# Designing a minibinder for a JAB domain-containing protein

This site on a JAB domain-containing protein poses a mixed chemical problem. It spans strands, helices and loops, with hydrophobic side chains interspersed among polar and charged groups. A binder must fit that uneven surface while compensating for the water it strips away.

Every structure and every outcome described here comes from computational prediction, not from measurement.

Target: MTNQKVKSEPKKRVNIVSLQLVKESSVLYAGRKCNSPQALYQLFSPFIEHKDREFLVMAGLSQKLEPTVIQTIHIGTINQSLACPRDILKAALLSNSVSICIAHNHPSGDVLNIVS

Starting binder, 71 residues: MLIYHIPLLPATEGSEERNKAEVRREIAELRRRYGDRFSDELLDELQQIVLDLIALIAKIGNAAVAQPVPN

Backbone model:
């Protein structure tokens, strides 16, 4: 009796995991698509308008151009960044975003629109 | 308020370097145009965040192309 040709590979371990975003709070928004600079301004303004210091905030947008997640990235008086690029990307991917918007308050309060 | 928009599209050949060059150009333009309104520290941080995001997206796209996978 000869052995059949059986390929035996060393066993390896793989982790079984779950992923989730931890919600801190939520806000109501106008329910309109973020397809214009004005709509994006209205989305971000509650988080950075009328602040007396530099704020950097991110939002993920879905394929429907609706906000999926909002995260404060940086506050100028507290410390360095509150979220690194890797965390920003993780949040966007876990929320099924197709794009990321990053907003910064203008020191004078003026509204400046950015083109990607 | 300054708003920067970043699409999460899969990386294509050469797109990483083109996108990084475009970001550097856009930040340089912002610094030249609005340098007295935005701190250099913030513009540097914004640039670094966006460049790092582009690099991460490219790494994910390259890994995904290595094997065919059903959608």
């Amino acid at each position: 009796m000869t052995n059949q040709k059986v390929k035996s590979e060393p066993k390896k371990r793989v982790n079984i995991v779950s992923l989730q975003l931890v919600k801190e709070s939520s806000v109501l928004y106008a329910g309109r698509k973020c397809n214009s600079p004005q709509a994006l301004y209205q989305l971000f303004s509650p988080f950075i308008e009328h602040k007396d210091r530099e704020f950097l905030v991110m939002a993920g947008l879905s394929q429907k151009l609706e906000p999926t997640v909002i995260q404060t990235i940086h506050i100028g008086t507290i410390n360095q960044s509150l979220a690194c690029p890797r965390d920003i990307l993780k949040a966007a991917l876990l929320s099924n975003s197709v794009s990321i918007c990053i907003a910064h308050n203008h020191p004078s309060g003026d509204v400046l629109n950015i083109v990607s | 308020m300054l708003i920067y928009h970043i699409p999460l599209l899969p990386a294509t050949e050469g797109s990483e370097e083109r996108n990084k060059a475009e970001v550097r150009r856009e930040i340089a333009e912002l610094r030249r145009r609005y340098g007295d309104r935005f701190s250099d520290e913030l513009l540097d941080e914004l640039q670094q965040i966006v460049l790092d995001l582009i690099a991460l997206i490219a790494k994910i796209g390259n890994a995904a192309v290595a094997q065919p996978v059903p959608n």

Each round tests one or more substitutions on the incumbent, the best design so far. Target residues are always identified as such; all others belong to the binder.

## Round 1

Q: Are M1N and L42Y expected to increase the binder's affinity for the target?

A: No; a decrease is expected, and the starting design stays. At the binder's N-terminus, M1 nestles against target Y41, F44, S45, I48 and A103, while L42 in helix 2 meets target E54 and H104. The variant cannot be placed reliably. Short, polar asparagine probably suits M1's largely hydrophobic patch poorly, but the bulkier tyrosine may also contribute.

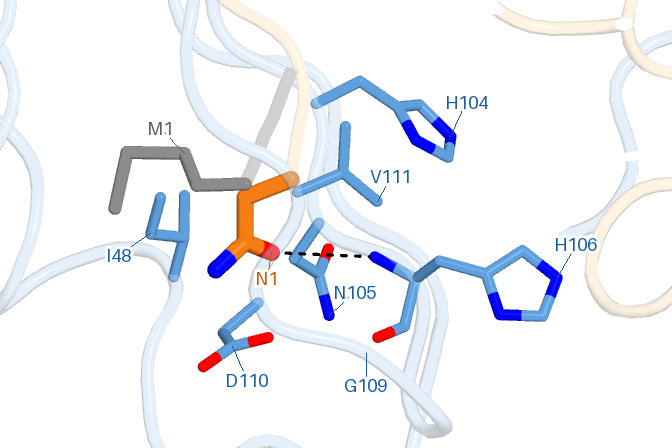
M1N, with the old side chain in gray, the new one in orange, and target residues including I48, H104 and D110 in blue. In every panel, a dashed line is a polar contact in that particular model; only those that persist from model to model count as bonds in the text.

## Round 2

Q: Do P7A and L56E cost us any predicted binding?

A: No cost; predicted binding holds, but without a gain neither is kept. Position 7 in strand 1 only grazes target V98 and S99, as proline or alanine. In helix 2, L56 rests against target R86 and L89; glutamate keeps the leucine contact and forms a salt bridge with the arginine. However, the binder's K59 now lies near that same arginine, and their repulsion may offset the attraction.

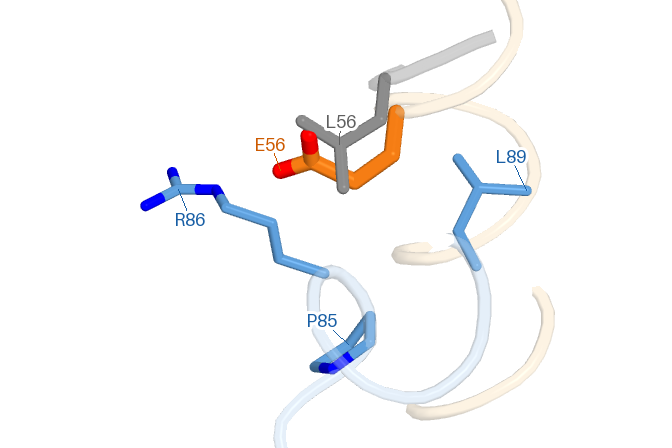
L56E beside target P85, R86 and L89.

## Round 3

Q: Which better describes the L2E variant: a stronger predicted binder than the incumbent, or a weaker one?

A: A weaker one in the prediction, so it is dropped. L2 in strand 1 makes a backbone hydrogen bond with target H104, whereas the variant has no dependable binding geometry. Glutamate has the same backbone atoms, so this contact alone does not explain the loss. A charged side chain may unsettle the strand.

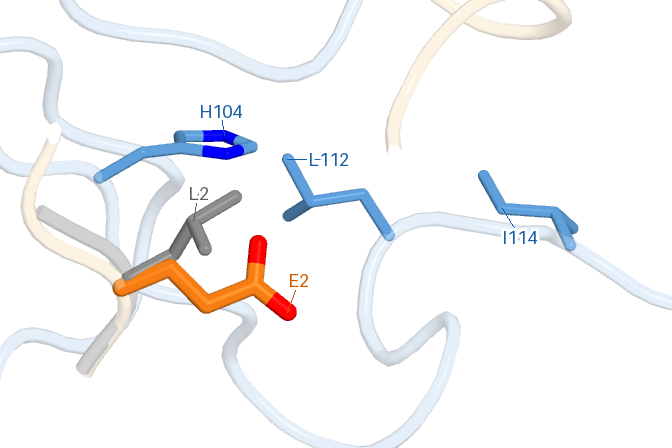
L2E near target H104, L112 and I114.

## Round 4

Q: Are D52G and N62I expected to increase affinity?

A: Yes, an increase is expected, and both are carried forward. D52 in helix 2 lies against target P85, which glycine scarcely reaches. Position 62 in strand 2 has no persistent target contact before or after, and M1 loses a backbone hydrogen bond to target D110. The contacts do not explain the gain. Removing a charge beside nonpolar proline might help, as might isoleucine's preference for strands.

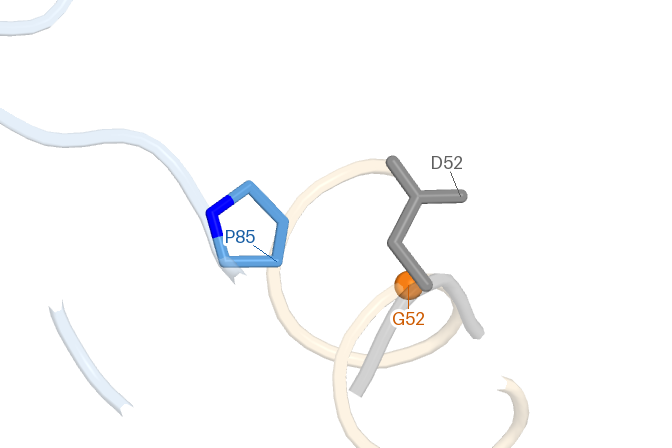
D52G next to target P85.

## Round 5

Q: Do I6E and I49L cost us any predicted binding?

A: Yes, much predicted binding is lost, and neither is kept. I6 in strand 1 pairs its backbone with target I100. I49 in helix 2 brushes a mostly hydrophobic surface that includes target L56, I73, I88 and I102. No convincing complex emerges for the variant. Adding charge to the pairing strand is the more drastic change, though leucine's different branching could also matter.

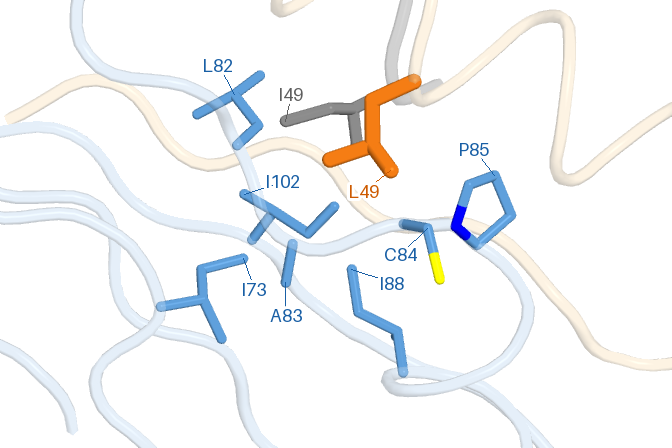
I49L among target I73, P85, I88 and I102.

## Round 6

Q: Is the L8S variant modelled as a stronger binder than the incumbent, or a weaker one?

A: It is modelled as weaker, so leucine stays. L8 in strand 1 hydrogen-bonds to the backbone of target V98 and packs against target L89, V98, S99 and I100. With serine, the binder's placement becomes uncertain. A small polar side chain probably cannot supply the hydrophobic packing that secures this end of the strand.

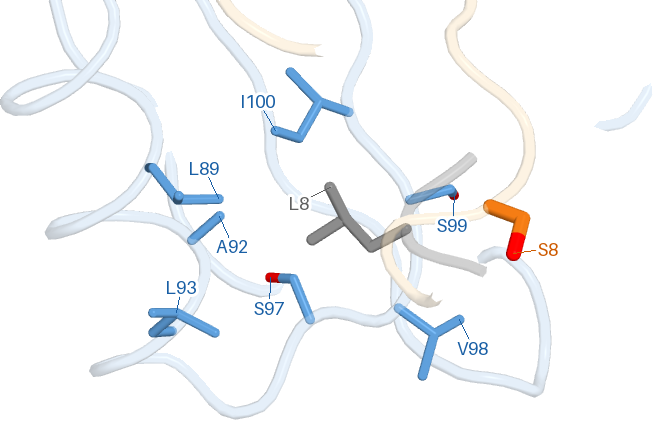
L8S with target L89, V98, S99 and I100.

## Round 7

Q: Are L56F and I57K expected to raise affinity?

A: No; a decrease is expected, and the incumbent stands. Phenylalanine at helix position 56 touches target R86 and L89, just as leucine does. Lysine largely gives up I57's contact with target L89, although L53 now reaches that residue. Trading hydrophobic packing for positive charge in an arginine's neighbourhood is a plausible cause, but the two substitutions are not separated.

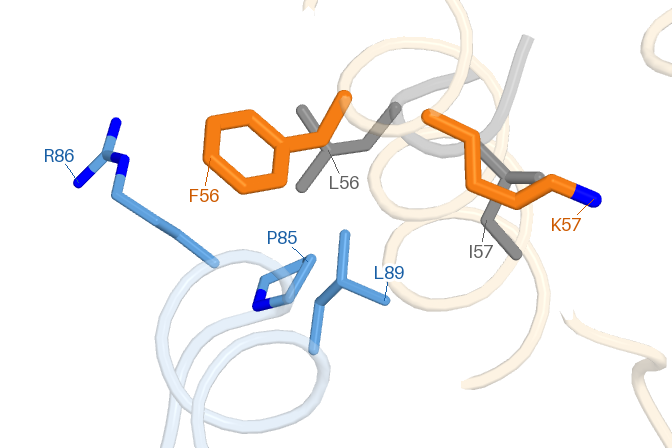
L56F and I57K opposite target P85, R86 and L89.

## Round 8

Q: Does L2Q cost us any predicted binding?

A: Yes, predicted binding is lost, and L2 remains. The incumbent's backbone bond to target H104 gives way to an ill-defined complex. Because neutral glutamine fares poorly as well as glutamate, charge cannot be the whole explanation. Leucine's nonpolar side chain may help position the strand, though its target contacts do not show how.

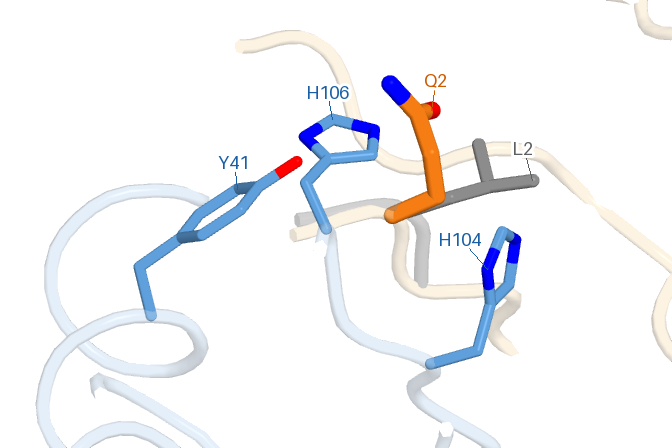
L2Q near target Y41, H104 and H106.

## Round 9

Q: Which better describes the variant with E41R, L46M and L56E: a stronger predicted binder than the incumbent, or a weaker one?

A: A far stronger predicted binder, and all three helix 2 substitutions are carried forward. Where L46 only skims target L56 and I102, flexible methionine settles against target I102, A103 and H104. E56 packs against target P85 and forms a salt bridge with target R86. R41 lightly touches target E54, T77 and I78, whereas E41 has no steady partner.

The binder also shifts: I6 replaces L8 in packing against target I100, and E45 loses its hydrogen bond to target H74 and approaches the like-charged target E54. Since L56E brings no gain alongside P7A in round 2, better filling by M46 is an attractive explanation, but the credit belongs to the trio.

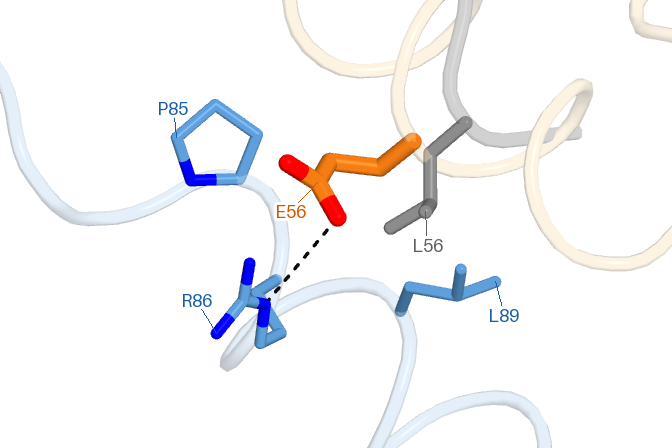
L56E facing target P85, R86 and L89.

## Round 10

Q: Are L2Y and E45M expected to increase affinity?

A: No; a large decrease is expected, and both are discarded. Tyrosine keeps position 2's backbone bond to target H104 and adds packing there. E45 in helix 2 touches target I78 and hydrogen-bonds to target H104; methionine instead leans on target L56 and H74. Losing that hydrogen bond may outweigh relief from the repulsion of target E54, or position 2 may again miss its leucine.

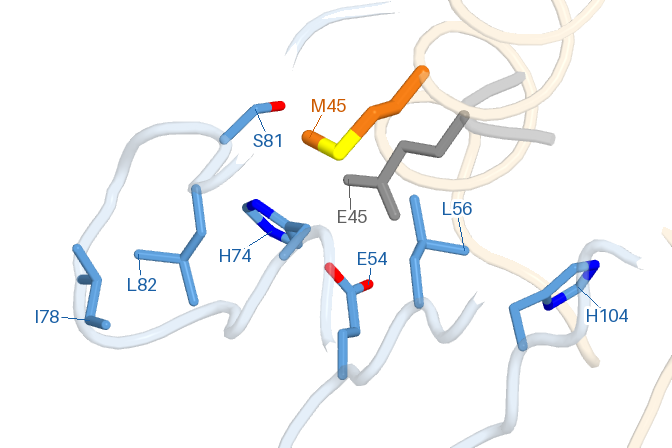
E45M among target E54, L56, H74, I78 and H104.

## Round 11

Q: Does Y4E cost us any predicted binding?

A: Yes, the predicted loss is large, so tyrosine stays. Position 4 in strand 1 retains its backbone bond to target I102. Elsewhere, target Y41 loses both its packing with I3 and its hydrogen bond to the backbone of V69. The local contact does not explain the result; glutamate may support the strand or fold less well, loosening other parts of the interface.

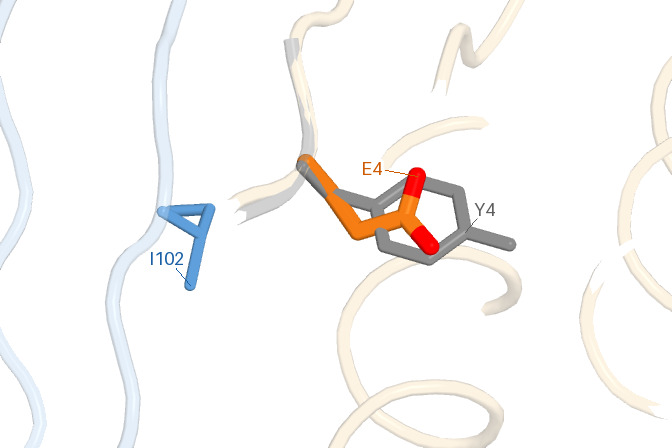
Y4E beside target I102.

## Round 12

Q: Do M1W, Y4L and E45M make a stronger predicted binder than the incumbent, or a weaker one?

A: A far weaker one is predicted, and none is kept. Tryptophan occupies methionine's patch around target Y41, F44 and I48, adding backbone bonds to target D110 and V111. L4 preserves the pairing with target I102. However, M45 cannot make glutamate's hydrogen bond to target H104, and V69 loses its bond to target Y41. E45M has now accompanied two large drops, which casts suspicion on it without isolating it.

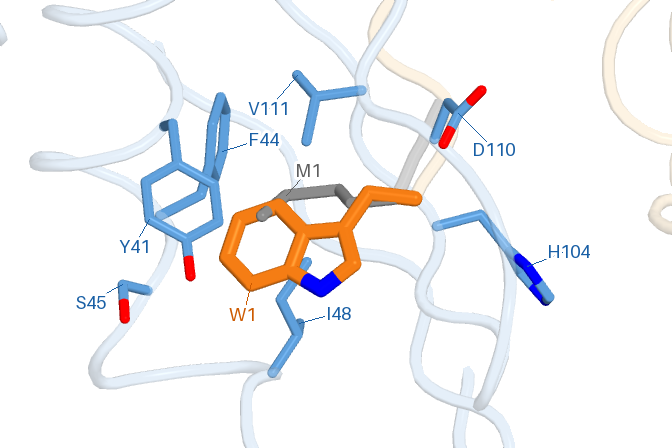
M1W with target Y41, F44, I48, D110 and V111.

## Round 13

Q: Is P70I expected to increase affinity?

A: Yes, an increase is expected, and P70I joins the incumbent. In the binder's C-terminal loop, proline rests on target P37, which isoleucine only brushes. Farther away, L8 regains packing with target I100, while L53 loses contact with target I102. These changes offer no clear explanation, though lifting proline's backbone constraint might let the tail settle more comfortably.

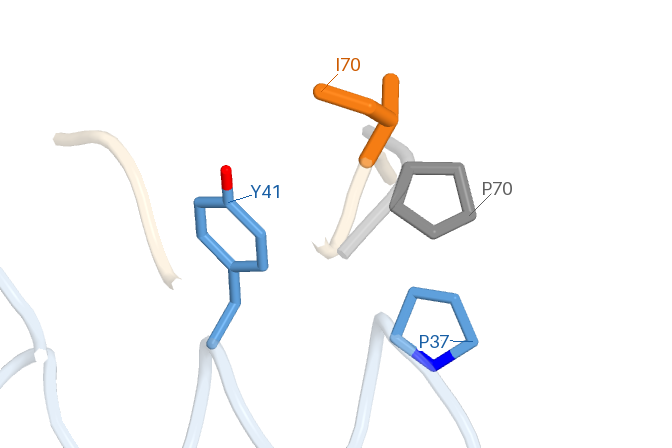
P70I near target P37 and Y41.

## Round 14

Q: Do M1W and I70S cost us any predicted binding?

A: Yes, a great deal of predicted binding is lost, and the incumbent stays. Tryptophan covers much the same patch as methionine but lacks its backbone hydrogen bond to target Y41. Serine, like isoleucine, hardly meets target P37. The rigid indole may fit less well than a flexible chain, although a cost from serine cannot be excluded.

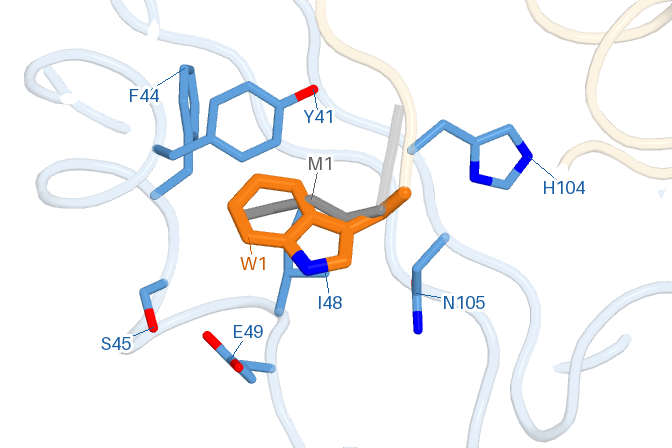
M1W against target Y41, F44, S45, I48 and N105.

## Round 15

Q: Which better describes the variant with M1R, L42F and I60V: a stronger predicted binder than the incumbent, or a weaker one?

A: A weaker predicted binder, so it is set aside. R1 gains a salt bridge with target E49 but loses methionine's contact with target F44 and its hydrogen bond to target Y41. In helix 2, F42 adds target H106 to leucine's contacts, while the shorter V60 nearly loses hold of target L89. The new salt bridge may not repay the lost hydrophobic packing.

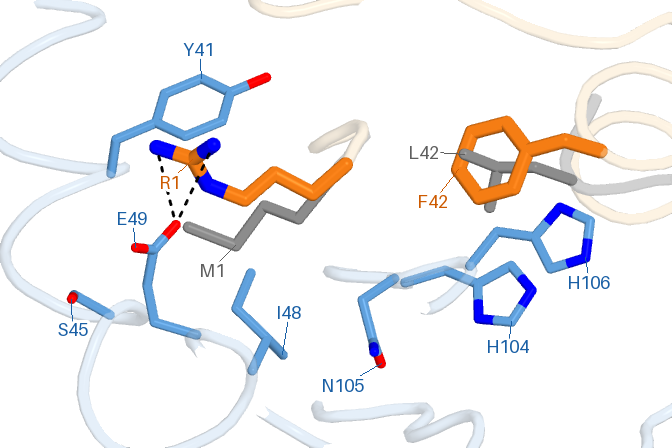
M1R and L42F with target Y41, I48, E49, H104 and H106.

## Round 16

Q: Are L8S, M46I and Q48S expected to raise affinity?

A: No; a steep decrease is expected, and none is retained. S8 loses leucine's packing with target V98 and I100, and L9 takes over the backbone bond to target V98 as the binder shifts. Branched I46 lacks methionine's contact with target I102, while S48 gives up only glancing contacts with target N79 and Q80. L8S is unfavorable alone in round 6, and poorer packing at position 46 may compound it.

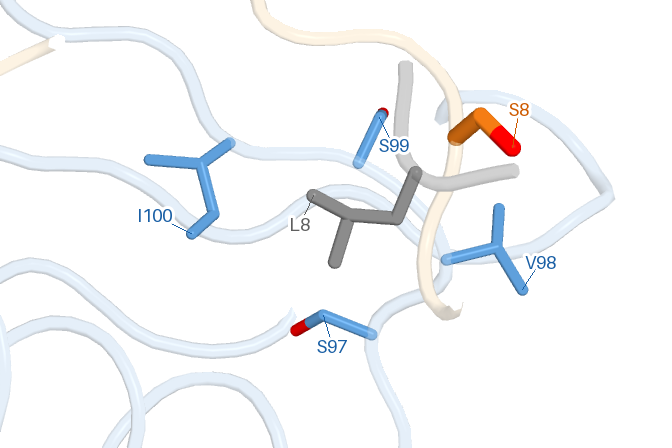
L8S alongside target S97, V98, S99 and I100.

## Round 17

Q: Do L42S, L53I and E56I cost us any predicted binding?

A: Yes, predicted binding falls sharply, and the incumbent remains. Serine trades L42's contacts with target H104 and N105 for target H106. I53 still meets target P85 and I88, while I56 gains target L89 but forfeits the salt bridge with target R86. The binder shifts, and I6 and V69 lose packing too. Lost bulk at 42 and lost charge pairing at 56 could both contribute.

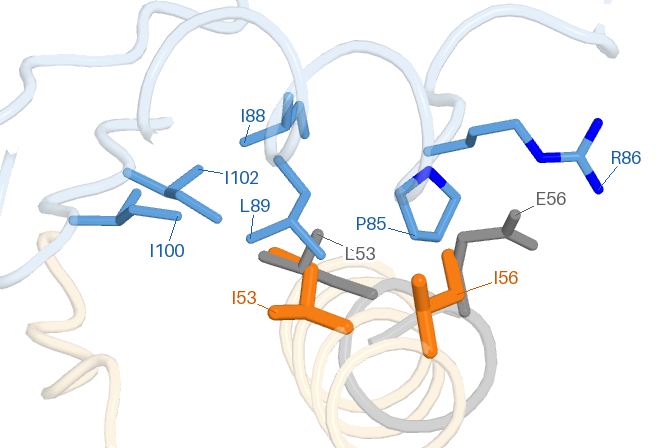
E56I and L53I opposite target P85, R86, I88 and L89.

## Round 18

Q: Do P7I and R41E make a stronger predicted binder than the incumbent, or a weaker one?

A: Neither; it is predicted to bind about equally well, so the incumbent stays. Position 7 still only grazes target V98 and S99. The incumbent's R41 forms a salt bridge with target E54, whereas glutamate lies against target H106. That bridge appears dispensable, which hints that E41R is not the main source of the gain in round 9.

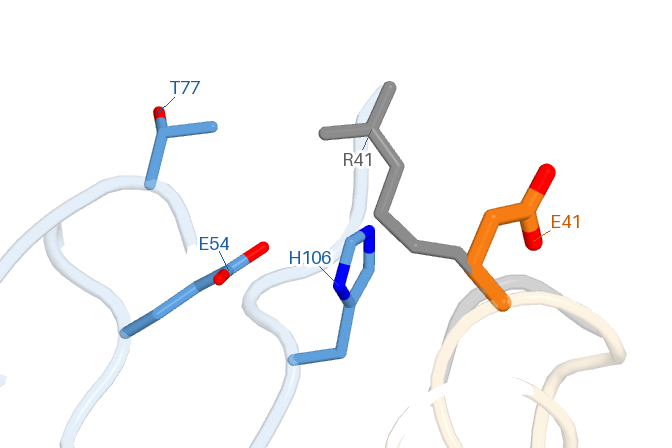
R41E near target E54, T77 and H106.

## What this target wants from a binder

The best design overall comes from round 13. It carries E41R, L46M, D52G, L56E, N62I and P70I, and is predicted to bind far better than the start, with a confidently modelled interface.

Final binder: MLIYHIPLLPATEGSEERNKAEVRREIAELRRRYGDRFSDRLLDEMQQIVLGLIAEIAKIGIAAVAQPVIN

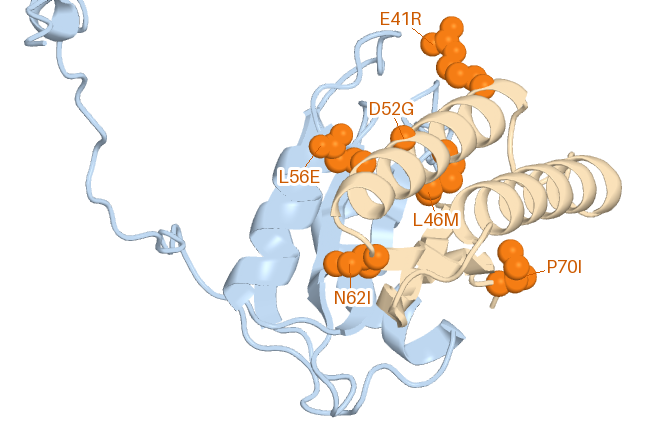
The whole final complex, with the target in pale blue, the binder in pale orange and side chains that differ from the start as orange spheres.

The predictions favor a binder strand whose positions 2, 4, 6 and 8 pair with the backbone of target H104, I102, I100 and V98. Side chains matter even here: single substitutions support leucine at 2 and 8 and tyrosine at 4, while the case for isoleucine at 6 rests on a double substitution. Flexible, nonpolar M1, together with I3 and V69, covers the region around target Y41 and F44. Nearby, isoleucine is preferred to proline at 70.

Along helix 2, the favored pattern places hydrophobic side chains at 42, 46, 49, 53, 57 and 60, with methionine reaching target I102. Glutamates at 45 and 56 engage target H104 and R86, respectively. These helix preferences are less certain individually because they come from combined substitutions. Positions 7 and 41 appear tolerant.

The predictions argue against glutamate or glutamine at 2, glutamate at 4 and serine at 8. More tentatively, they disfavor replacing M1, L42 or E45, even when the newcomer makes additional contacts.